Side-chain edits in a nanobody against a phage tail assembly protein

The target was a phage tail assembly protein from an unclassified Bradyrhizobium, possibly a single domain of it: MTASSGRALKARRVTKSAKAERMTEAAKDGAQQQDAPKPNNIIPLSEPVKFGEETIKQLEYRKPTGRDIVECGHPLKFDFASDPPQITLDERKMAAMMSVLYRQPPSVISQLSPNDWTTAAWALAGFFTPDLMKL

The starting nanobody, numbered sequentially along its chain, was: QVQLVETGGGSVQAGDSLTLSCAASERLSNFFLMGWYRQVPGKEREPVAALFIHNGRANYADSVEGRFTISRDNAKNTMYLRMSSLKPEDTAVYYCAAQSDPRYILLYDYWGQGTQVTVSS

In silico complex, binder last:
């Protein structure tokens, strides 16, 4: 899960940790001290966000469906005319998609630090890219 | 500077399984995309599999779909390629690659030095 530094060339991608999404049988007695495997759908925030009395320290997303695209719009723009081909974010549609998939109010999404917003947005982007082997 | 090191290559018989590892010198979460490529001498490198690091979505070349599985262990900073039902046509040098800039499709920033896989009839 963790990696050393060396990402400073893209200032917006500094990161800094997830639960396994296969934890559906985790409803056993909680008396033990063992840690569950972290799911792949958790994005830790480097700068927690306050919402009421709650401090949000991580985001957890669900997988999208076509309905989410219909409701939020497609969150990516593709430029296949460029060389190399490019993907960019449609930020307004991505913010709406983030609110839906992370199950957080728009105010929480809008208060994410720029680096956390960018990390969380690109974590979802892989759901919306075409099959890389068919391009 | 990011370093990727492949291990797990070797010689096997057709039908065997083999798992390659790609150890990264930093957290996998620093990357957007990681992948496996392979190269037969005298031919261009070809993509084998790709993994979106943050959500686990995987893509596979048609020639390996159903036989190969890409995965990772974030705690170990390691990506894997489990290769089953190996064929002589899978004989190649296998490279792992990583991309931190998500704006460019399949433009990998970092490459390993490769590991040989040889599949005999």
């Amino acid at each position: 899960m963790t990696a050393s530094s060396g990402r400073a060339l893209k200032a917006r991608r500094v990161t800094k940790s997830a639960k396994a999404e296969r934890m559906t049988e985790a409803a056993k007695d909680g008396a033990q001290q063992q840690d569950a495997p972290k799911p792949n759908n958790i994005i830790p925030l480097s700068e927690p966000v306050k919402f009421g009395e709650e401090t949000i320290k991580q985001l957890e997303y669900r997988k999208p469906t076509g309905r989410d695209i219909v409701e939020c719009g497609h969150p990516l723009k593709f430029d296949f005319a460029s060389d190399p081909p490019q993907i960019t974010l449609d930020e307004r549609k991505m913010a709406a998609m983030m609110s839906v998939l992370y199950r957080q109010p728009p105010s929480v999404i809008s208060q994410l630090s720029p680096n956390d917003w960018t990390t969380a947005a690109w974590a979802l982007a892989g759901f919306f890219t075409p099959d890389l082997m068919k391009l | 500077q990011v370093q990727l090191v492949e291990t797990g290559g070797g010689s096997v018989q057709a039908g065997d399984s083999l798992t390659l590892s790609c150890a990264a010198s930093e957290r996998l979460s620093n990357f957007f995309l990681m992948g496996w490529y392979r190269q037969v001498p005298g031919k261009e490198r070809e993509p084998v599999a790709a993994l979106f690091i943050h959500n686990g979505r995987a893509n596979y070349a048609d020639s390996v779909e159903g036989r190969f599985t890409i995965s990772r262990d974030n705690a170990k900073n390691t990506m894997y390629l489990r290769m089953s039902s190996l064929k002589p046509e899978d004989t190649a040098v296998y490279y792992c690659a990583a991309q931190s800039d998500p704006r460019y499709i399949l433009l990998y920033d970092y490459w390993g030095q490769g590991t040989q896989v040889t599949v005999s009839s």

All structures and binding outcomes here were predicted by computation, and none was measured.

The first variant combined Arg27Gln in CDR1 with Asp101Thr in CDR3 and ranked level with the starting design, which remained the current lead. Neither position touched the target consistently before or after. The nanobody adopted a different pose, but neither charge seemed essential.

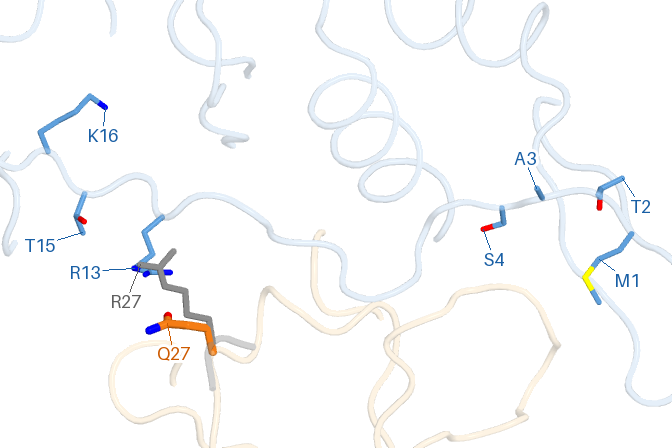
Arg27Gln near target Met1, Arg13 and Lys16, with the old side chain gray, the new one orange and target residues blue. Dashes in these pictures mark polar contacts in a single prediction; the text counts only contacts that most of the models share.

Asn55Asp in CDR2, together with Tyr110Phe in CDR3, was predicted to be severely damaging. Asn55 had rested against target Tyr61, Gly126 and Phe127 and hydrogen-bonded to the Ala123 backbone, whereas Tyr110 had no lasting contact. The variant could not be placed reliably. Aspartate lacks the amide's hydrogen-bond donor and may have been costly to bury, although the two edits were not separated.

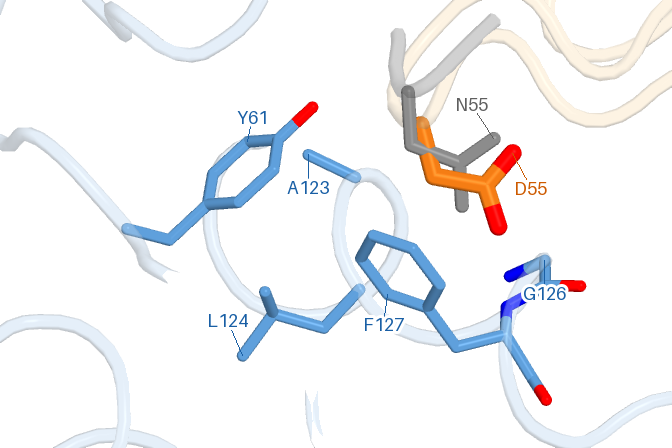
Asn55Asp, overlaid on the earlier pose, beside target Tyr61, Ala123 and Phe127.

Arg57Ile in CDR2 with Asp101Phe was predicted to be tolerated, and the current lead stood. Arginine's hydrogen bonds to the backbone of target Gly126 and Thr129 gave way to isoleucine packing against Gly126 and Phe127, perhaps an even trade. Position 101 still made no stable contact.

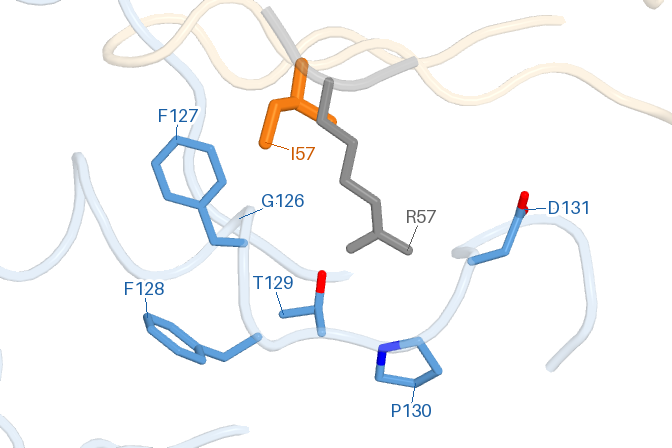
Arg57Ile beside target Gly126, Phe127 and Thr129.

Pro102Asp in CDR3 ranked lower. Proline had lain against Trp122 in a target helix, and with aspartate no dependable pose emerged. A carboxylate was probably a poor substitute for a nonpolar ring that also stiffened the loop.

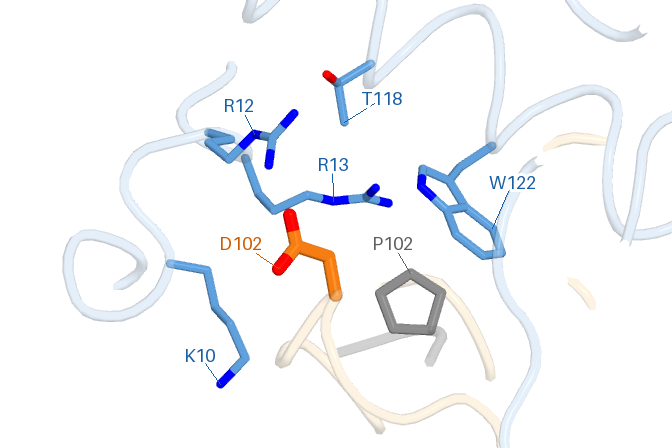
Pro102Asp, overlaid on the earlier pose, near target Arg13, Thr118 and Trp122.

Pairing Asp101Leu with Pro102Glu was expected to hurt greatly. Again the proline that met target Trp122 was gone and the pose was uncertain. Other replacements of the noncontacting Asp101 had been tolerated, so glutamate was the likelier cause, though it was not tested alone.

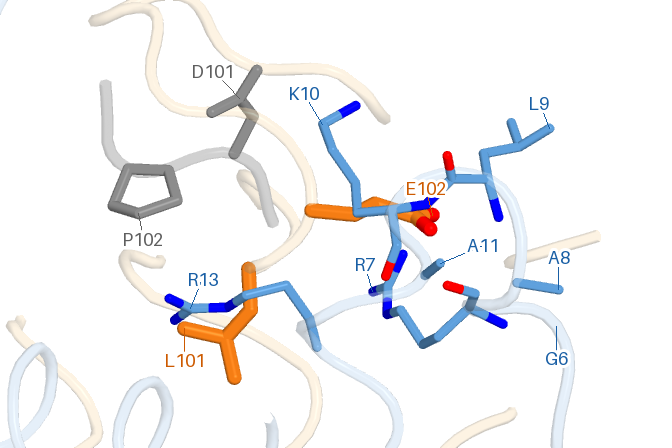
Pro102Glu and Asp101Leu, overlaid on the earlier pose, near target Arg7, Lys10 and Arg13.

The CDR1 edits Leu28Arg and Leu33Pro were together predicted to diminish binding. Position 28 had no regular partner in either form, and Pro33 touched target Leu132 as leucine had, though in a different pose. The contacts did not explain the decline; proline may have strained the nanobody's backbone.

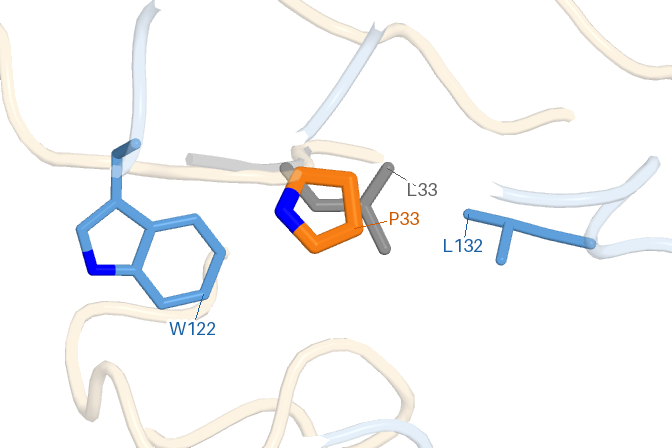
Leu33Pro near target Trp122 and Leu132, with the old binder overlaid on the new pose.

Arg27Ser left the ranking essentially unchanged and was not kept. Serine, like arginine, formed no persistent contact. As the pose adjusted, binder Asn59 reached target Met133 while binder Ile105 lost Leu135.

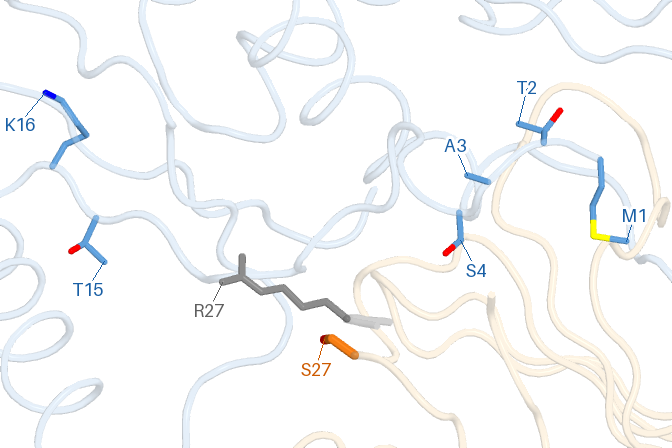
Arg27Ser near target Met1, Thr15 and Lys16.

Ile105Leu in CDR3 was predicted to boost binding greatly and became the current lead. Isoleucine had packed against target Pro85, Ile87 and Leu135 and formed a main-chain hydrogen bond with Pro85. Leucine preserved these and also reached Phe78, Thr129 and Pro130. Branching one carbon farther from the backbone probably suited this hydrophobic pocket better. The nanobody also resettled: Arg57 bonded to the target's Pro130 backbone and Asn59 packed against Leu132 and Met133, while Phe32 left Trp122.

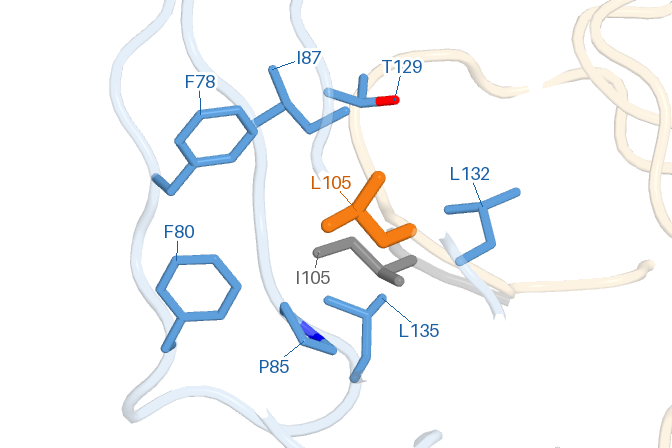
Ile105Leu among target Phe78, Pro85, Ile87 and Leu135, with the old binder overlaid on the new pose.

On that background, Asn55Thr was predicted to be advantageous and was carried forward. Threonine lay against target Gly126 and Phe127, just as asparagine did in the current lead, and a shift in pose brought binder Phe32 against Ala125. The local contacts gave no clear reason, but a compact, uncharged side chain with a methyl group may have fitted this helical surface better.

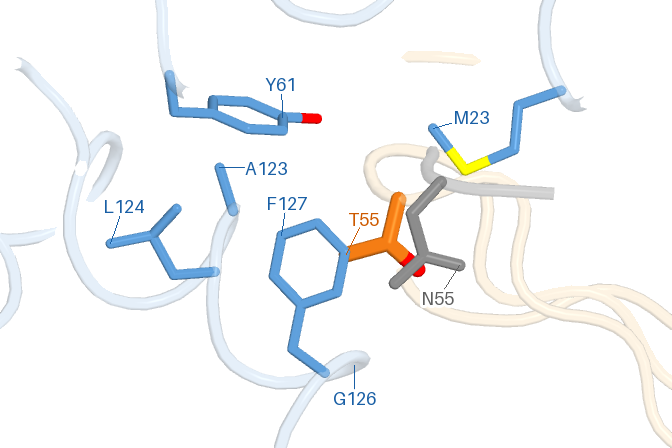
Asn55Thr beside target Leu124, Gly126 and Phe127.

Phe32Ile in CDR1 was expected to hurt. Phenylalanine had packed against target Ile87 and Ala125, whereas isoleucine met Trp122 instead. Binder Asn59 also lost Met133, and binder Arg103 lost Trp122. The shorter side chain apparently could not bridge strand and helix as the ring had.

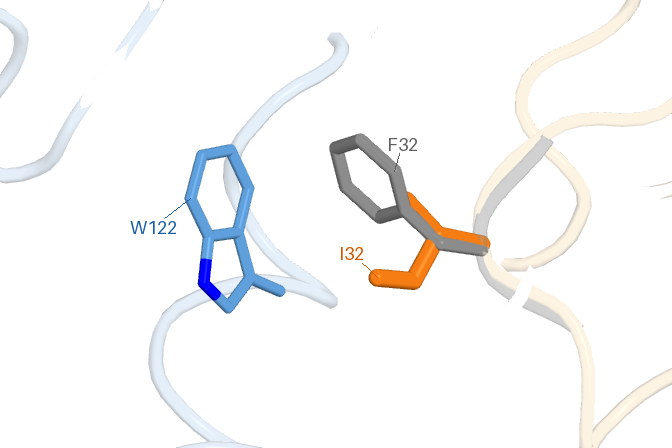
Phe32Ile beside target Trp122, with the old binder overlaid on the new pose.

His54Ser in CDR2 with Leu107Ala in CDR3 ranked higher, and both edits entered the current lead. Serine retained histidine's backbone hydrogen bond to target Tyr61 and its packing against Ala123, and added hydrogen bonds to Tyr61 and the Ala123 backbone. Alanine kept leucine's contact with target Pro84 but gave up Arg7. A small hydroxyl side chain plausibly fitted closer to the helix, yet neither edit could be credited alone.

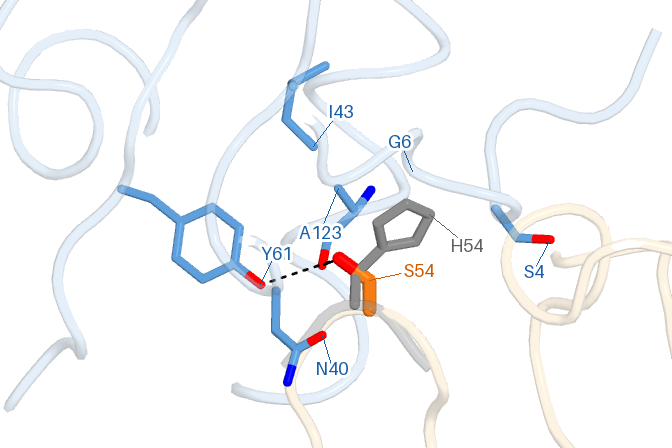
His54Ser near target Asn40, Tyr61 and Ala123.

Pro102Arg was predicted to diminish binding. Arginine still touched target Trp122, but the pose moved and binder Ser54 lost a hydrogen bond to Tyr61. With both positive and negative replacements faring poorly, proline's compact shape or its restraint of the loop seemed to matter more than simply reaching the tryptophan.

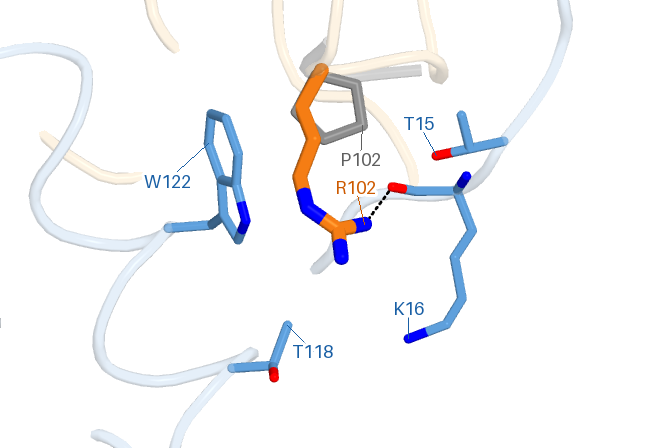
Pro102Arg near target Thr118 and Trp122, with the old binder overlaid on the new pose.

Phe31Leu in CDR1 made no appreciable difference to the ranking and was set aside. Neither side chain engaged the target consistently. Binder Arg72 picked up target Asn40, and binder Leu105 touched Thr129 and Pro130, contacts that had lapsed in the current lead, without evident benefit.

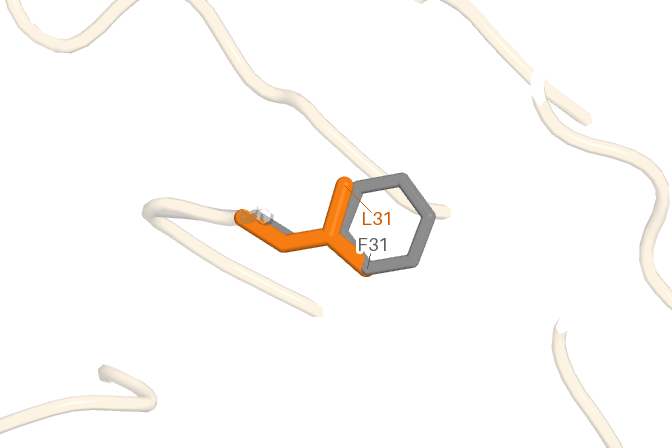
Phe31Leu, with no target residue close enough to be drawn.

The Phe52Gln variant, edited in CDR2, ranked lower. The ring had covered target Gly126, Thr129 and Leu132; glutamine kept Gly126 and hydrogen-bonded to Thr129 but lost Leu132. Binder Leu105 gained Phe80 and Thr129, while Phe32 lost Ile87 and Ala125 and Ser54 lost a bond to Tyr61. The new polar contact apparently could not replace a broad nonpolar face.

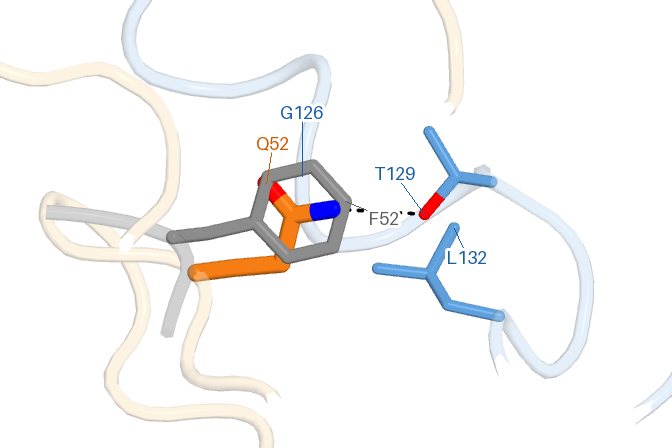
Phe52Gln beside target Gly126, Thr129 and Leu132.

Phe32Ile, tried again on the updated current lead, was predicted to be damaging. The contacts with target Ile87 and Ala125 disappeared, and isoleucine only grazed Trp122. The repeated result supported a need for the aromatic ring's reach.

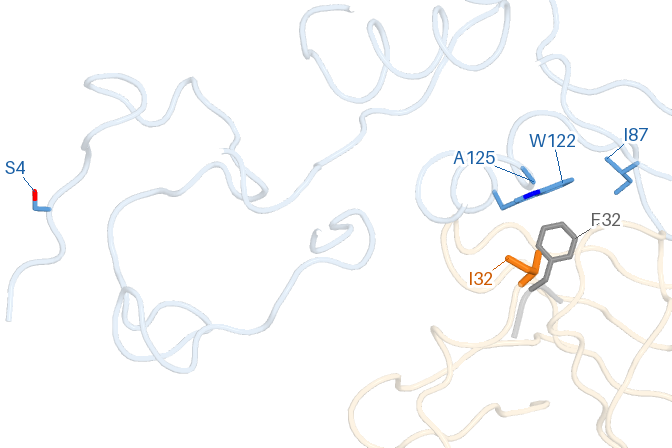
Phe32Ile near target Ile87, Trp122 and Ala125.

Leu105Pro was expected to hurt binding. Proline touched target Ile87 and Leu132 but gave up Phe78, Pro85 and Leu135, and it had no backbone NH to donate in place of leucine's main-chain bond with Pro85. Binder Leu106 took over Leu135, but Phe32 lost Ile87, Thr55 lost Leu124 and Arg57 lost a bond to Thr129. Both the pocket filling and the backbone pairing probably suffered.

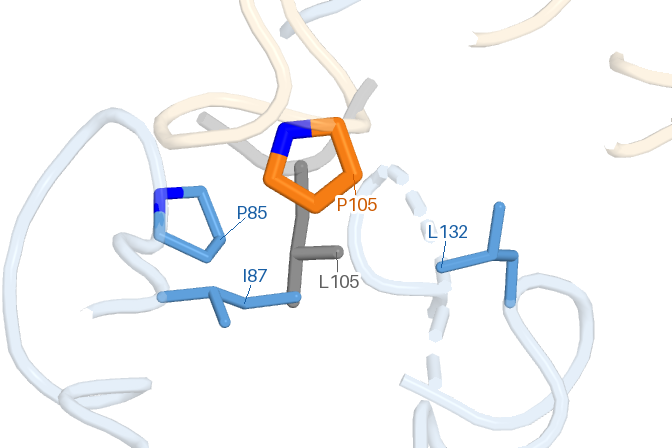
Leu105Pro near target Pro85, Ile87 and Leu132, with the old binder overlaid on the new pose.

The best design carried His54Ser, Asn55Thr, Ile105Leu and Leu107Ala. It ranked far higher than the start and had a confidently predicted interface. Its sequence was: QVQLVETGGGSVQAGDSLTLSCAASERLSNFFLMGWYRQVPGKEREPVAALFISTGRANYADSVEGRFTISRDNAKNTMYLRMSSLKPEDTAVYYCAAQSDPRYLLAYDYWGQGTQVTVSS

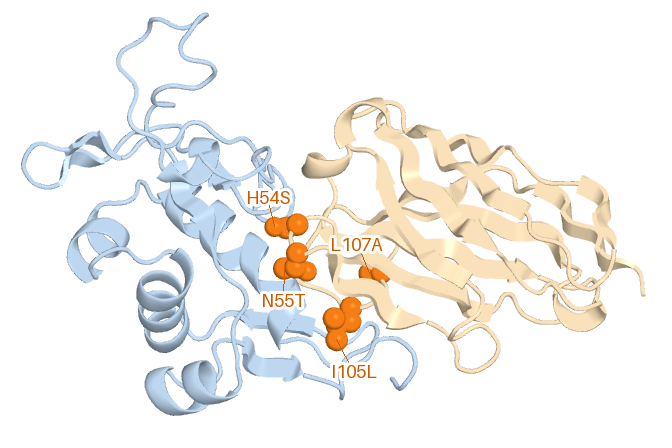
The final complex, with the target pale blue, the binder pale orange and side chains that differ from the start as orange spheres.

Overall, the predictions favored a CDR3 whose backbone paired with target Pro85 and Ile87 through binder residues 105 and 103, with leucine at 105 filling the pocket of Phe78, Pro85, Ile87 and Leu135. They favored proline at binder 102 against Trp122, and phenylalanines at 32, spanning Ile87 and Ala125, and at 52, covering Gly126, Thr129 and Leu132. Beside target Tyr61 and the helical stretch from Ala123 to Phe127, small hydroxyl side chains did best: threonine at 55 and serine at 54, the latter tested only with alanine at 107.

Binder positions 27, 31 and 101 appeared permissive, and 57 accepted either hydrogen bonding or nonpolar packing. The predictions argued against charge at 102, proline at 105, and replacing the rings at 32 and 52 with smaller or polar groups. Aspartate at 55 and proline at 33 were also suspect, though each appeared only alongside another edit.